The starting design was a helical minibinder of 66 residues that leaned its first and third helices against UreE, a urease accessory protein from Psychrobacter. Any effect on binding described here is a prediction, since structures and outcomes alike were computed rather than measured.

Target sequence: MKIYTQRLDKSDLNAVQQALIDSHKKAKNFLYLDFDTRQRSRFKAETQHQEAVGVDLPRTETIKNGSVLADNQGNLIQIMAAKQALIEVTADNSFDLMKGAYHLGNRHVPLMITPKALYFEPDHVLEAMLNQLRLRTQAVQAPFEPETGAYKGNHGGHSHGHDHSHRHGHSHD

Starting design: MSEKEEKKKFIKKVIEELKKKINDPKAAEALEEIEAIIENNPDYYEEVDYISILEIAARAEILIAQ

This is the structural model for those sequences.
Amino acid sequence: MKIYTQRLDKSDLNAVQQALIDSHKKAKNFLYLDFDTRQRSRFKAETQHQEAVGVDLPRTETIKNGSVLADNQGNLIQIMAAKQALIEVTADNSFDLMKGAYHLGNRHVPLMITPKALYFEPDHVLEAMLNQLRLRTQAVQAPFEPETGAYKGNHGGHSHGHDHSHRHGHSHD
Amino acid sequence: MSEKEEKKKFIKKVIEELKKKINDPKAAEALEEIEAIIENNPDYYEEVDYISILEIAARAEILIAQ
Repeated sequence: MKIYTQRLDKSDLNAVQQALIDSHKKAKNFLYLDFDTRQRSRFKAETQHQEAVGVDLPRTETIKNGSVLADNQGNLIQIMAAKQALIEVTADNSFDLMKGAYHLGNRHVPLMITPKALYFEPDHVLEAMLNQLRLRTQAVQAPFEPETGAYKGNHGGHSHGHDHSHRHGHSHD
Repeated sequence: MSEKEEKKKFIKKVIEELKKKINDPKAAEALEEIEAIIENNPDYYEEVDYISILEIAARAEILIAQ
């Protein structure tokens, strides 16, 4: 079983490694992981060819959609977000969708935002709330890469901890 | 140049770089494996064989550098 212990930055790939990753992309040879698994530093997974692999990264490393991992023998694997059960939220207009995003964000829901829809992991209480706001909800299977939030930098926690955000100007205007 | 011709040219460069390091047993082993794939598969530029060649070369480069 291969054990991937290192995440590589794309700038650190040599020409052969880059060609290999490019060829795997064309062949769709990825390790597909759902969001919850990508948050873990140590786990076992199975490739689309039913090959068992291990991942054992430093806890400071984060697996994202497109991350490249290496083992100690120079083997590479690229991670892609797996399709998973999500709730798709739509509305007749963008203003109503923005209200949905506000209410989900206020409840600290991991949320994927697109121009036409919001996505979150299934929760019947949240779905009922959104339906009361006249938003449409539908179960879908899709890749999930939620917003990382404004605190992605070193001070990210304090950025979200600014309770001043619920006092920002539009609430006074 | 077609995509297959570009792959062929790139494999030639990969082989040439390994040959420069032929004194290292890891380079010699990799070349033997790559040449076997090419000999046994006239369409070695096809996705599976191309990937196998690149995997052998990438592993050899890492092991040589150790």

From the binder's first helix, F10 rested on the target's A15, V16 and A19, while E3 formed a salt bridge with target K26. From the third, I51, L54 and E55 covered more of the target's helical surface between A19 and H24. Farther along, binder E61 reached target N14 and V16, and binder I62 met target G74.

The first mutant was I51T/E61L. I51 had lain against target S23 and H24, and E61 had hydrogen-bonded to target N14 while touching V16. The calculation strongly disfavored the pair and gave no reliable pose. Leucine cannot make the glutamate's hydrogen bond, a plausible cost, though the smaller side chain at 51 could also have mattered.

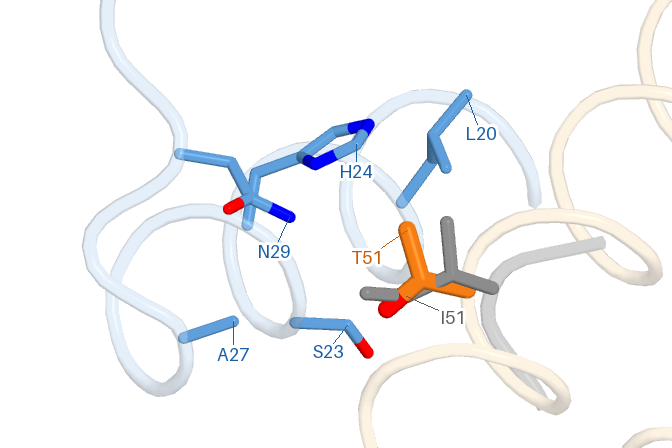
I51T laid onto the earlier pose near target S23 and H24, with the old side chain gray, the new one orange and target residues blue. The close-ups each come from a single predicted structure, whose polar contacts are dashed; the text goes by what most predictions agree on, which may be fewer bonds.

E47P/I51T, also made from the starting design, repeated the edit over target S23 and H24 and replaced a glutamate that only grazed target S23, K26 and A27. It was predicted to bind more tightly and became the best design so far. T51 hydrogen-bonded to target S23, while P47 made no lasting contact. Threonine's hydroxyl suits a serine neighbor, and proline can fit the start of a helix, so either might have helped. The result also cast suspicion on E61L in the previous mutant.

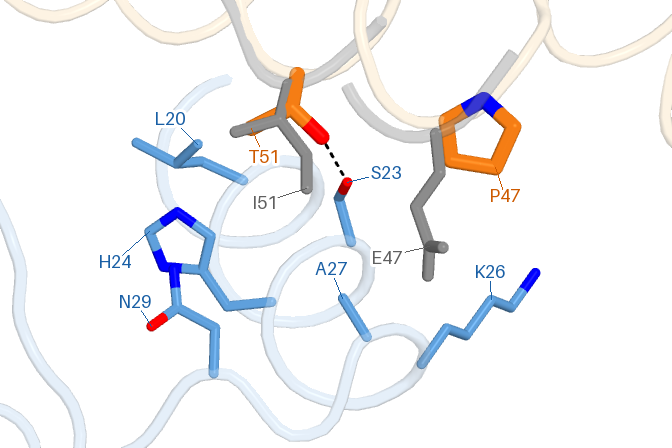
E47P and I51T beside target S23, H24, K26 and A27.

E55P/A58T changed two residues of the third helix: E55 had rested on target L20, and A58 had brushed target V16, L20 and G74. This mutant was expected to be a much weaker binder, with no dependable placement. Proline within a helix removes a backbone hydrogen bond, and a branched threonine may have crowded the space around the alanine.

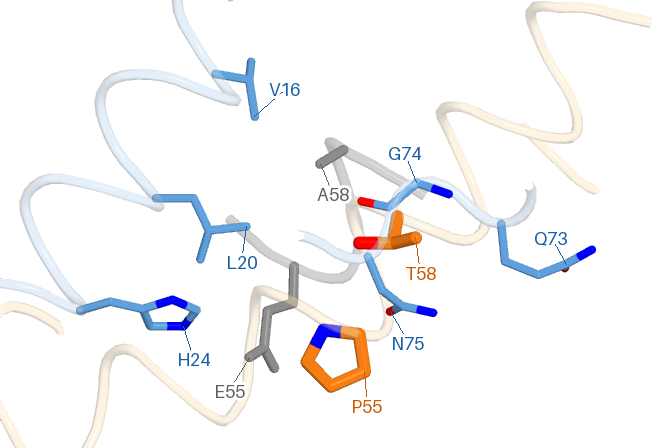
E55P and A58T on the earlier pose, near target V16, L20 and G74.

In Y44G/P47E, neither the loop tyrosine nor the proline had been in steady contact with the target. Predicted affinity was essentially unchanged, and the edits were not kept. E47 now lay against target K26 and formed a salt bridge with it, while G44 stayed clear. An exposed salt bridge may be worth little, or a more flexible loop may have offset it.

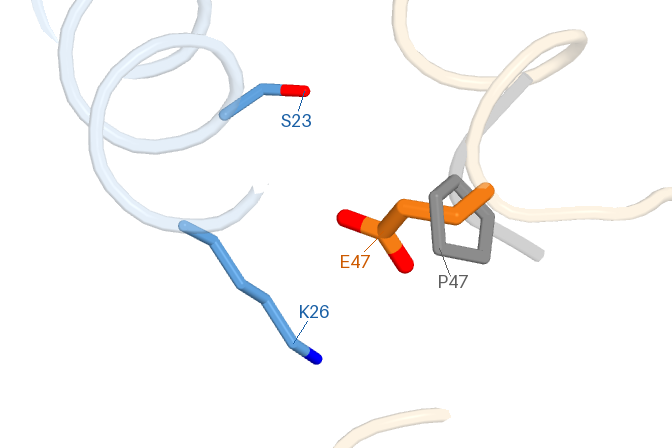
P47E next to target S23 and K26.

L54V/R59Q altered a leucine seated on target A19 and L20 and an arginine lying across target Q73 and G74. The pair was expected to reduce affinity sharply, and the complex could not be modeled with confidence. Valine is shorter than leucine and less suited to a helix, while glutamine gives up arginine's charge and some of its reach. Either could have loosened the fit.

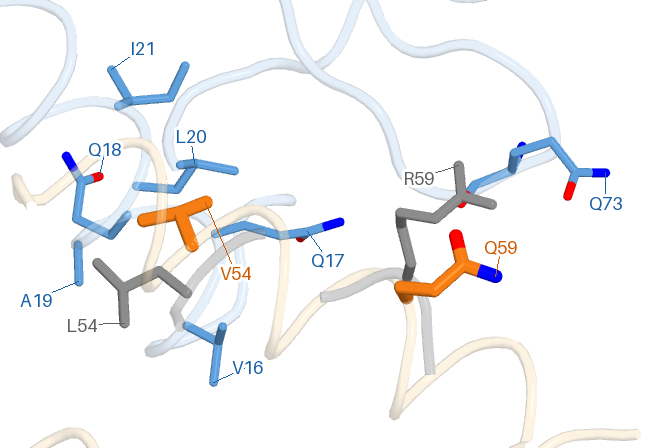
L54V and R59Q superimposed on the earlier pose, with target A19, L20 and Q73.

E3Q/L54F replaced the salt-bridge partner of target K26 and, again, the leucine on target A19 and L20. It was predicted to bind far more weakly, in no well-defined pose. Glutamine keeps glutamate's shape but not its charge. With both a smaller and a larger residue at 54 now disfavored, leucine's shape appeared to matter, although neither edit came alone.

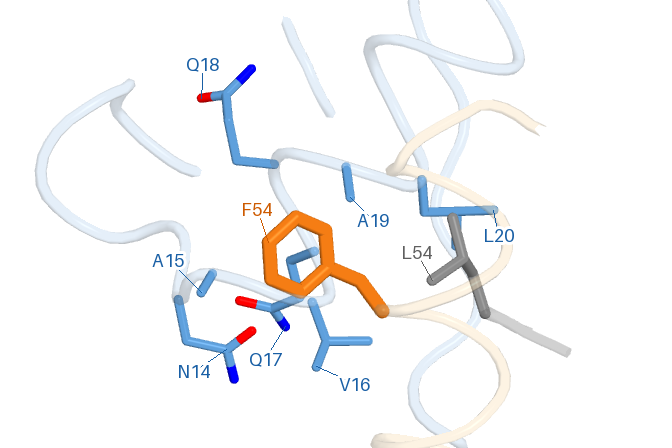
L54F on the earlier pose, facing target A19 and L20.

E55K/R59L reversed the charge of the residue on target L20 and put a nonpolar side chain where arginine had met target Q73 and G74. The calculation weighed heavily against it and left its position uncertain. Leucine may be a poor match for that polar edge of the site. The lost contact with target L20 would not by itself explain a preference for glutamate over lysine.

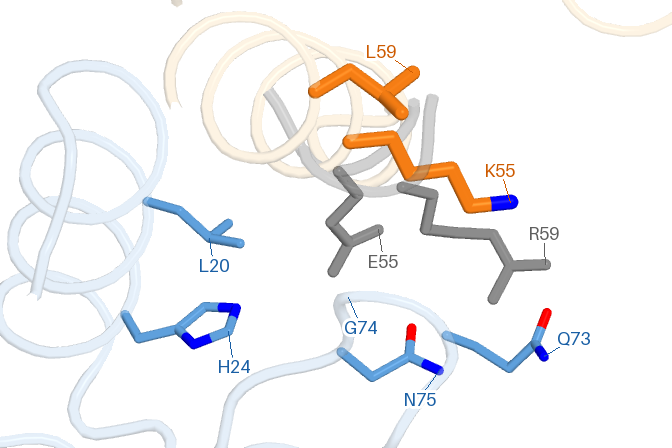
E55K and R59L overlaid on the earlier pose, near target L20, Q73 and G74.

F10Y/I62L added a hydroxyl to the ring on target A15, V16 and A19 and moved the branch of the side chain touching target G74. Much weaker binding was predicted, and no trustworthy pose emerged. A hydroxyl pressed against nonpolar residues would lose water without gaining a partner, though a contribution from L62 could not be excluded.

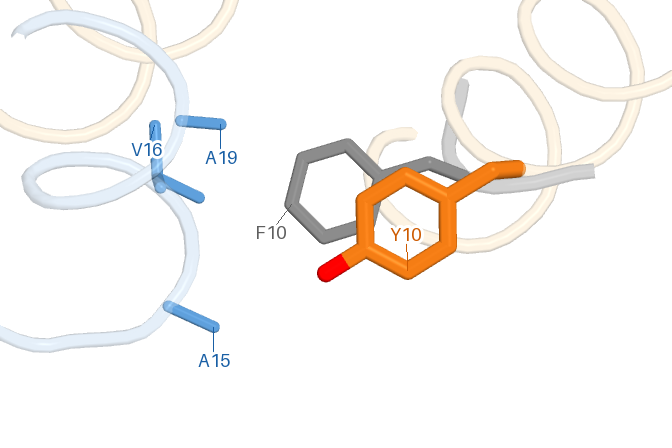
F10Y placed on the earlier pose against target A15, V16 and A19.

In V14M/R59K, the binder's valine had only skimmed target V16, and the arginine had covered target Q73 and G74. The calculation rated the mutant about level with the best design so far, which was retained. M14 settled against target V16. K59 kept the contact with target G74 and exchanged the one with Q73 for a hydrogen bond to N75. A long, positively charged side chain could apparently stand in for arginine.

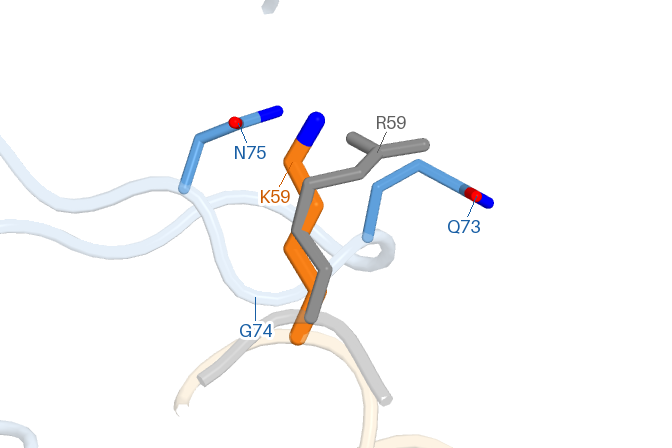
R59K alongside target Q73, G74 and N75.

T51V/E61K changed the residue hydrogen-bonded to target S23 and the one that engaged target N14 and V16. A far weaker binder was expected, and its pose was unresolved. Valine resembles threonine without the hydroxyl, and lysine cannot accept a hydrogen bond as glutamate does. Because the starting design had bound in the model with isoleucine at 51, E61K seemed the likelier cause.

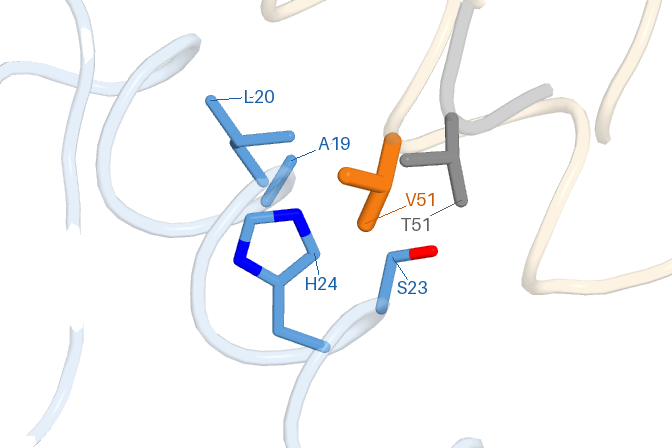
T51V on the earlier pose, close to target S23 and H24.

E3Y/P47A replaced the glutamate paired with target K26 and a proline that had no steady contact. This combination was strongly disfavored by the calculation, with no convincing placement. Position 47 had already accommodated two very different residues, so the loss of the negative charge at 3 was the more natural explanation.

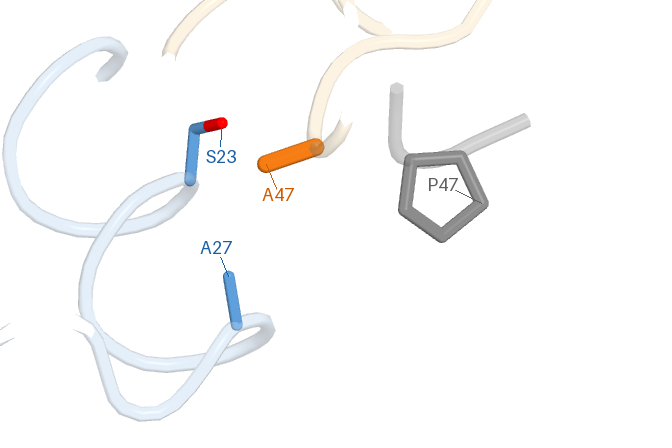
P47A near target S23 and A27.

R59E/L63A reversed the charge over target Q73 and G74 and shortened a leucine that had rested on target Q73. The edits were expected to reduce affinity greatly, and the model found no secure pose. Both disturbed the same corner of the interface, where alanine would cover less surface and glutamate would lack the reach and hydrogen-bond donors of arginine.

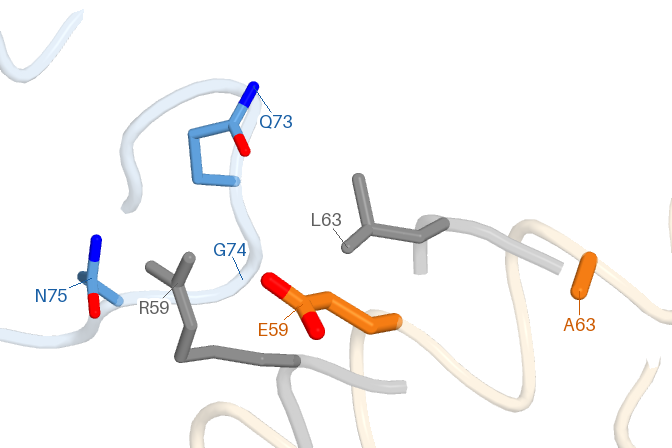
R59E and L63A set onto the earlier pose by target Q73, G74 and N75.

E3N/A58E again changed the partner of target K26, along with the alanine just touching target V16, L20 and G74. The mutant was predicted to bind much more weakly and could not be placed reliably. Asparagine, like glutamine and tyrosine, cannot form a salt bridge. Glutamate at 58 may also have forced bulk and charge into a tight, largely nonpolar space.

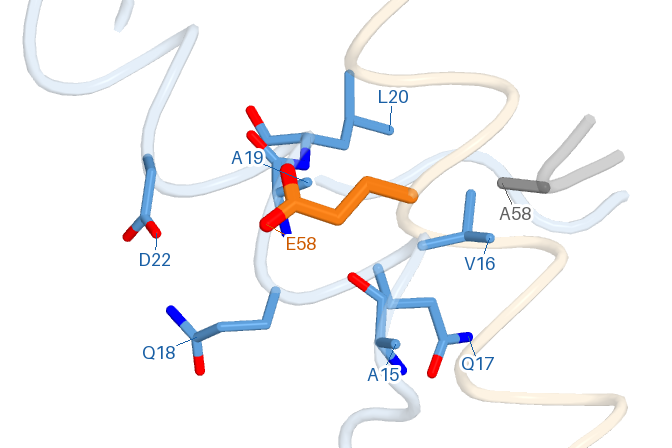
A58E on the earlier pose, among target V16, A19 and L20.

F10W/R59Y put a larger ring in place of the phenylalanine on target A15, V16 and A19, and an aromatic residue in place of the arginine on target Q73 and G74. Expected affinity fell steeply, leaving the pose in doubt. Tryptophan, like tyrosine, may have been too large or too polar for the patch under F10. Position 59 had also lost its positive charge again.

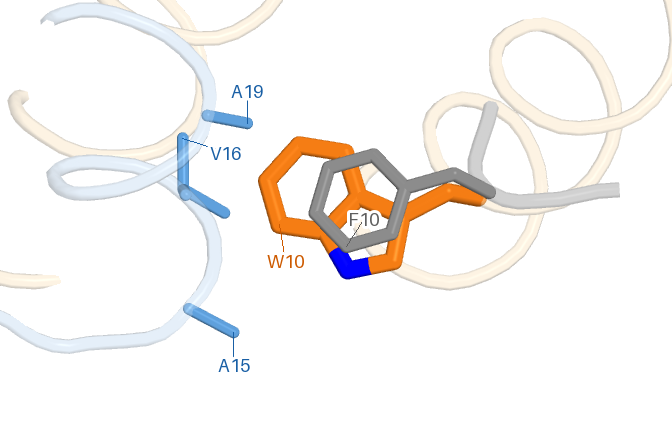
F10W overlaid on the earlier pose at target A15, V16 and A19.

P47E/I62F replaced the proline, which had no steady target contact, and the isoleucine touching target G74. It was predicted to bind much more tightly and became the best design so far. F62 spread across target N72, Q73 and G74, and E47 made its salt bridge with target K26. Elsewhere, binder V14 closed onto target V16, and binder R59 onto target N75.

A flat ring can lie close to the backbone around a glycine, which has no side chain in the way. Since P47E had brought no net gain alongside Y44G, F62 was probably the larger contributor, but it was never tested alone.

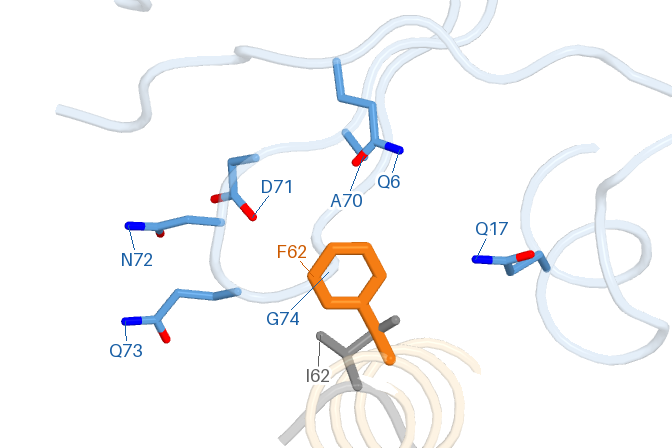
I62F beside target N72, Q73 and G74.

K4E/K13A, made on this new background, changed two lysines of the first helix that had no steady contact with the target. The calculation was indifferent, and the edits were not carried forward. Neither new residue engaged the target, which probably explains the lack of effect.

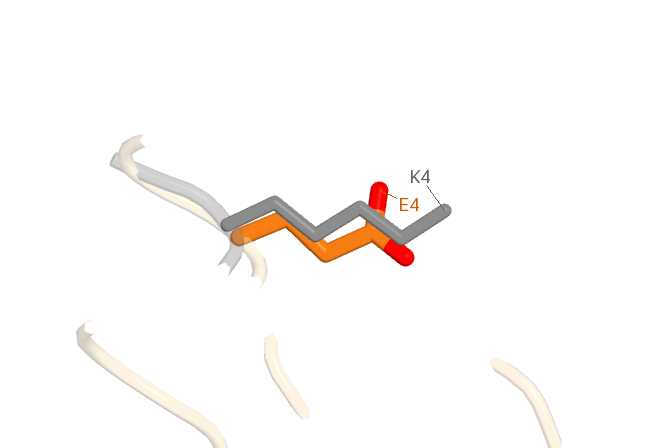
K4E, with no target residue close enough to be drawn.

The best design overall was therefore the P47E/I62F mutant. With glutamate restored at 47, it differed from the start only by I51T/I62F, yet it was expected to be a much stronger binder, with a confidently modeled interface.

Final design: MSEKEEKKKFIKKVIEELKKKINDPKAAEALEEIEAIIENNPDYYEEVDYTSILEIAARAEFLIAQ

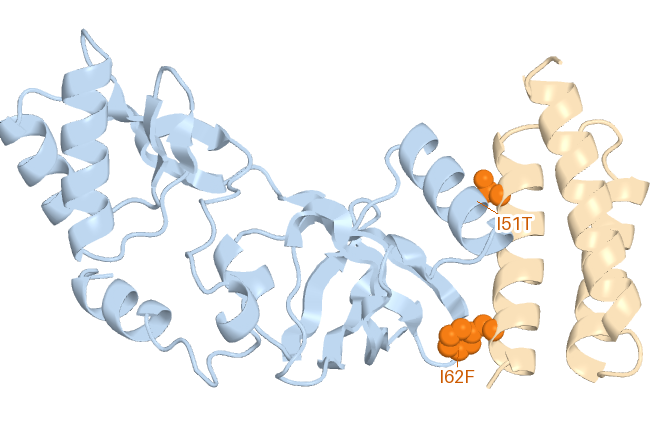
The whole final complex, with the target pale blue, the binder pale orange and side chains that differ from the start as orange spheres.

Against this target, the predictions favor a closely fitted nonpolar center: binder F10 and L54 on the target's A15, V16, A19 and L20, with a small residue at binder position 58. At one edge, they favor an aromatic ring at 62 across target N72 to G74, supported by L63 and a long, positive side chain at 59. The preferred polar partners are binder T51 for target S23, E61 for target N14, and E3 for target K26. Binder E47 can also pair with that lysine but appears optional, and binder K7 remains an untested like charge nearby.

The predictions argue against resizing 10 or 54, enlarging 58, removing the negative charge at 3 or 61 or the positive charge at 59, and replacing E55 on target L20 with proline or lysine. Because every mutant carried two edits, these preferences for single positions remain inferences.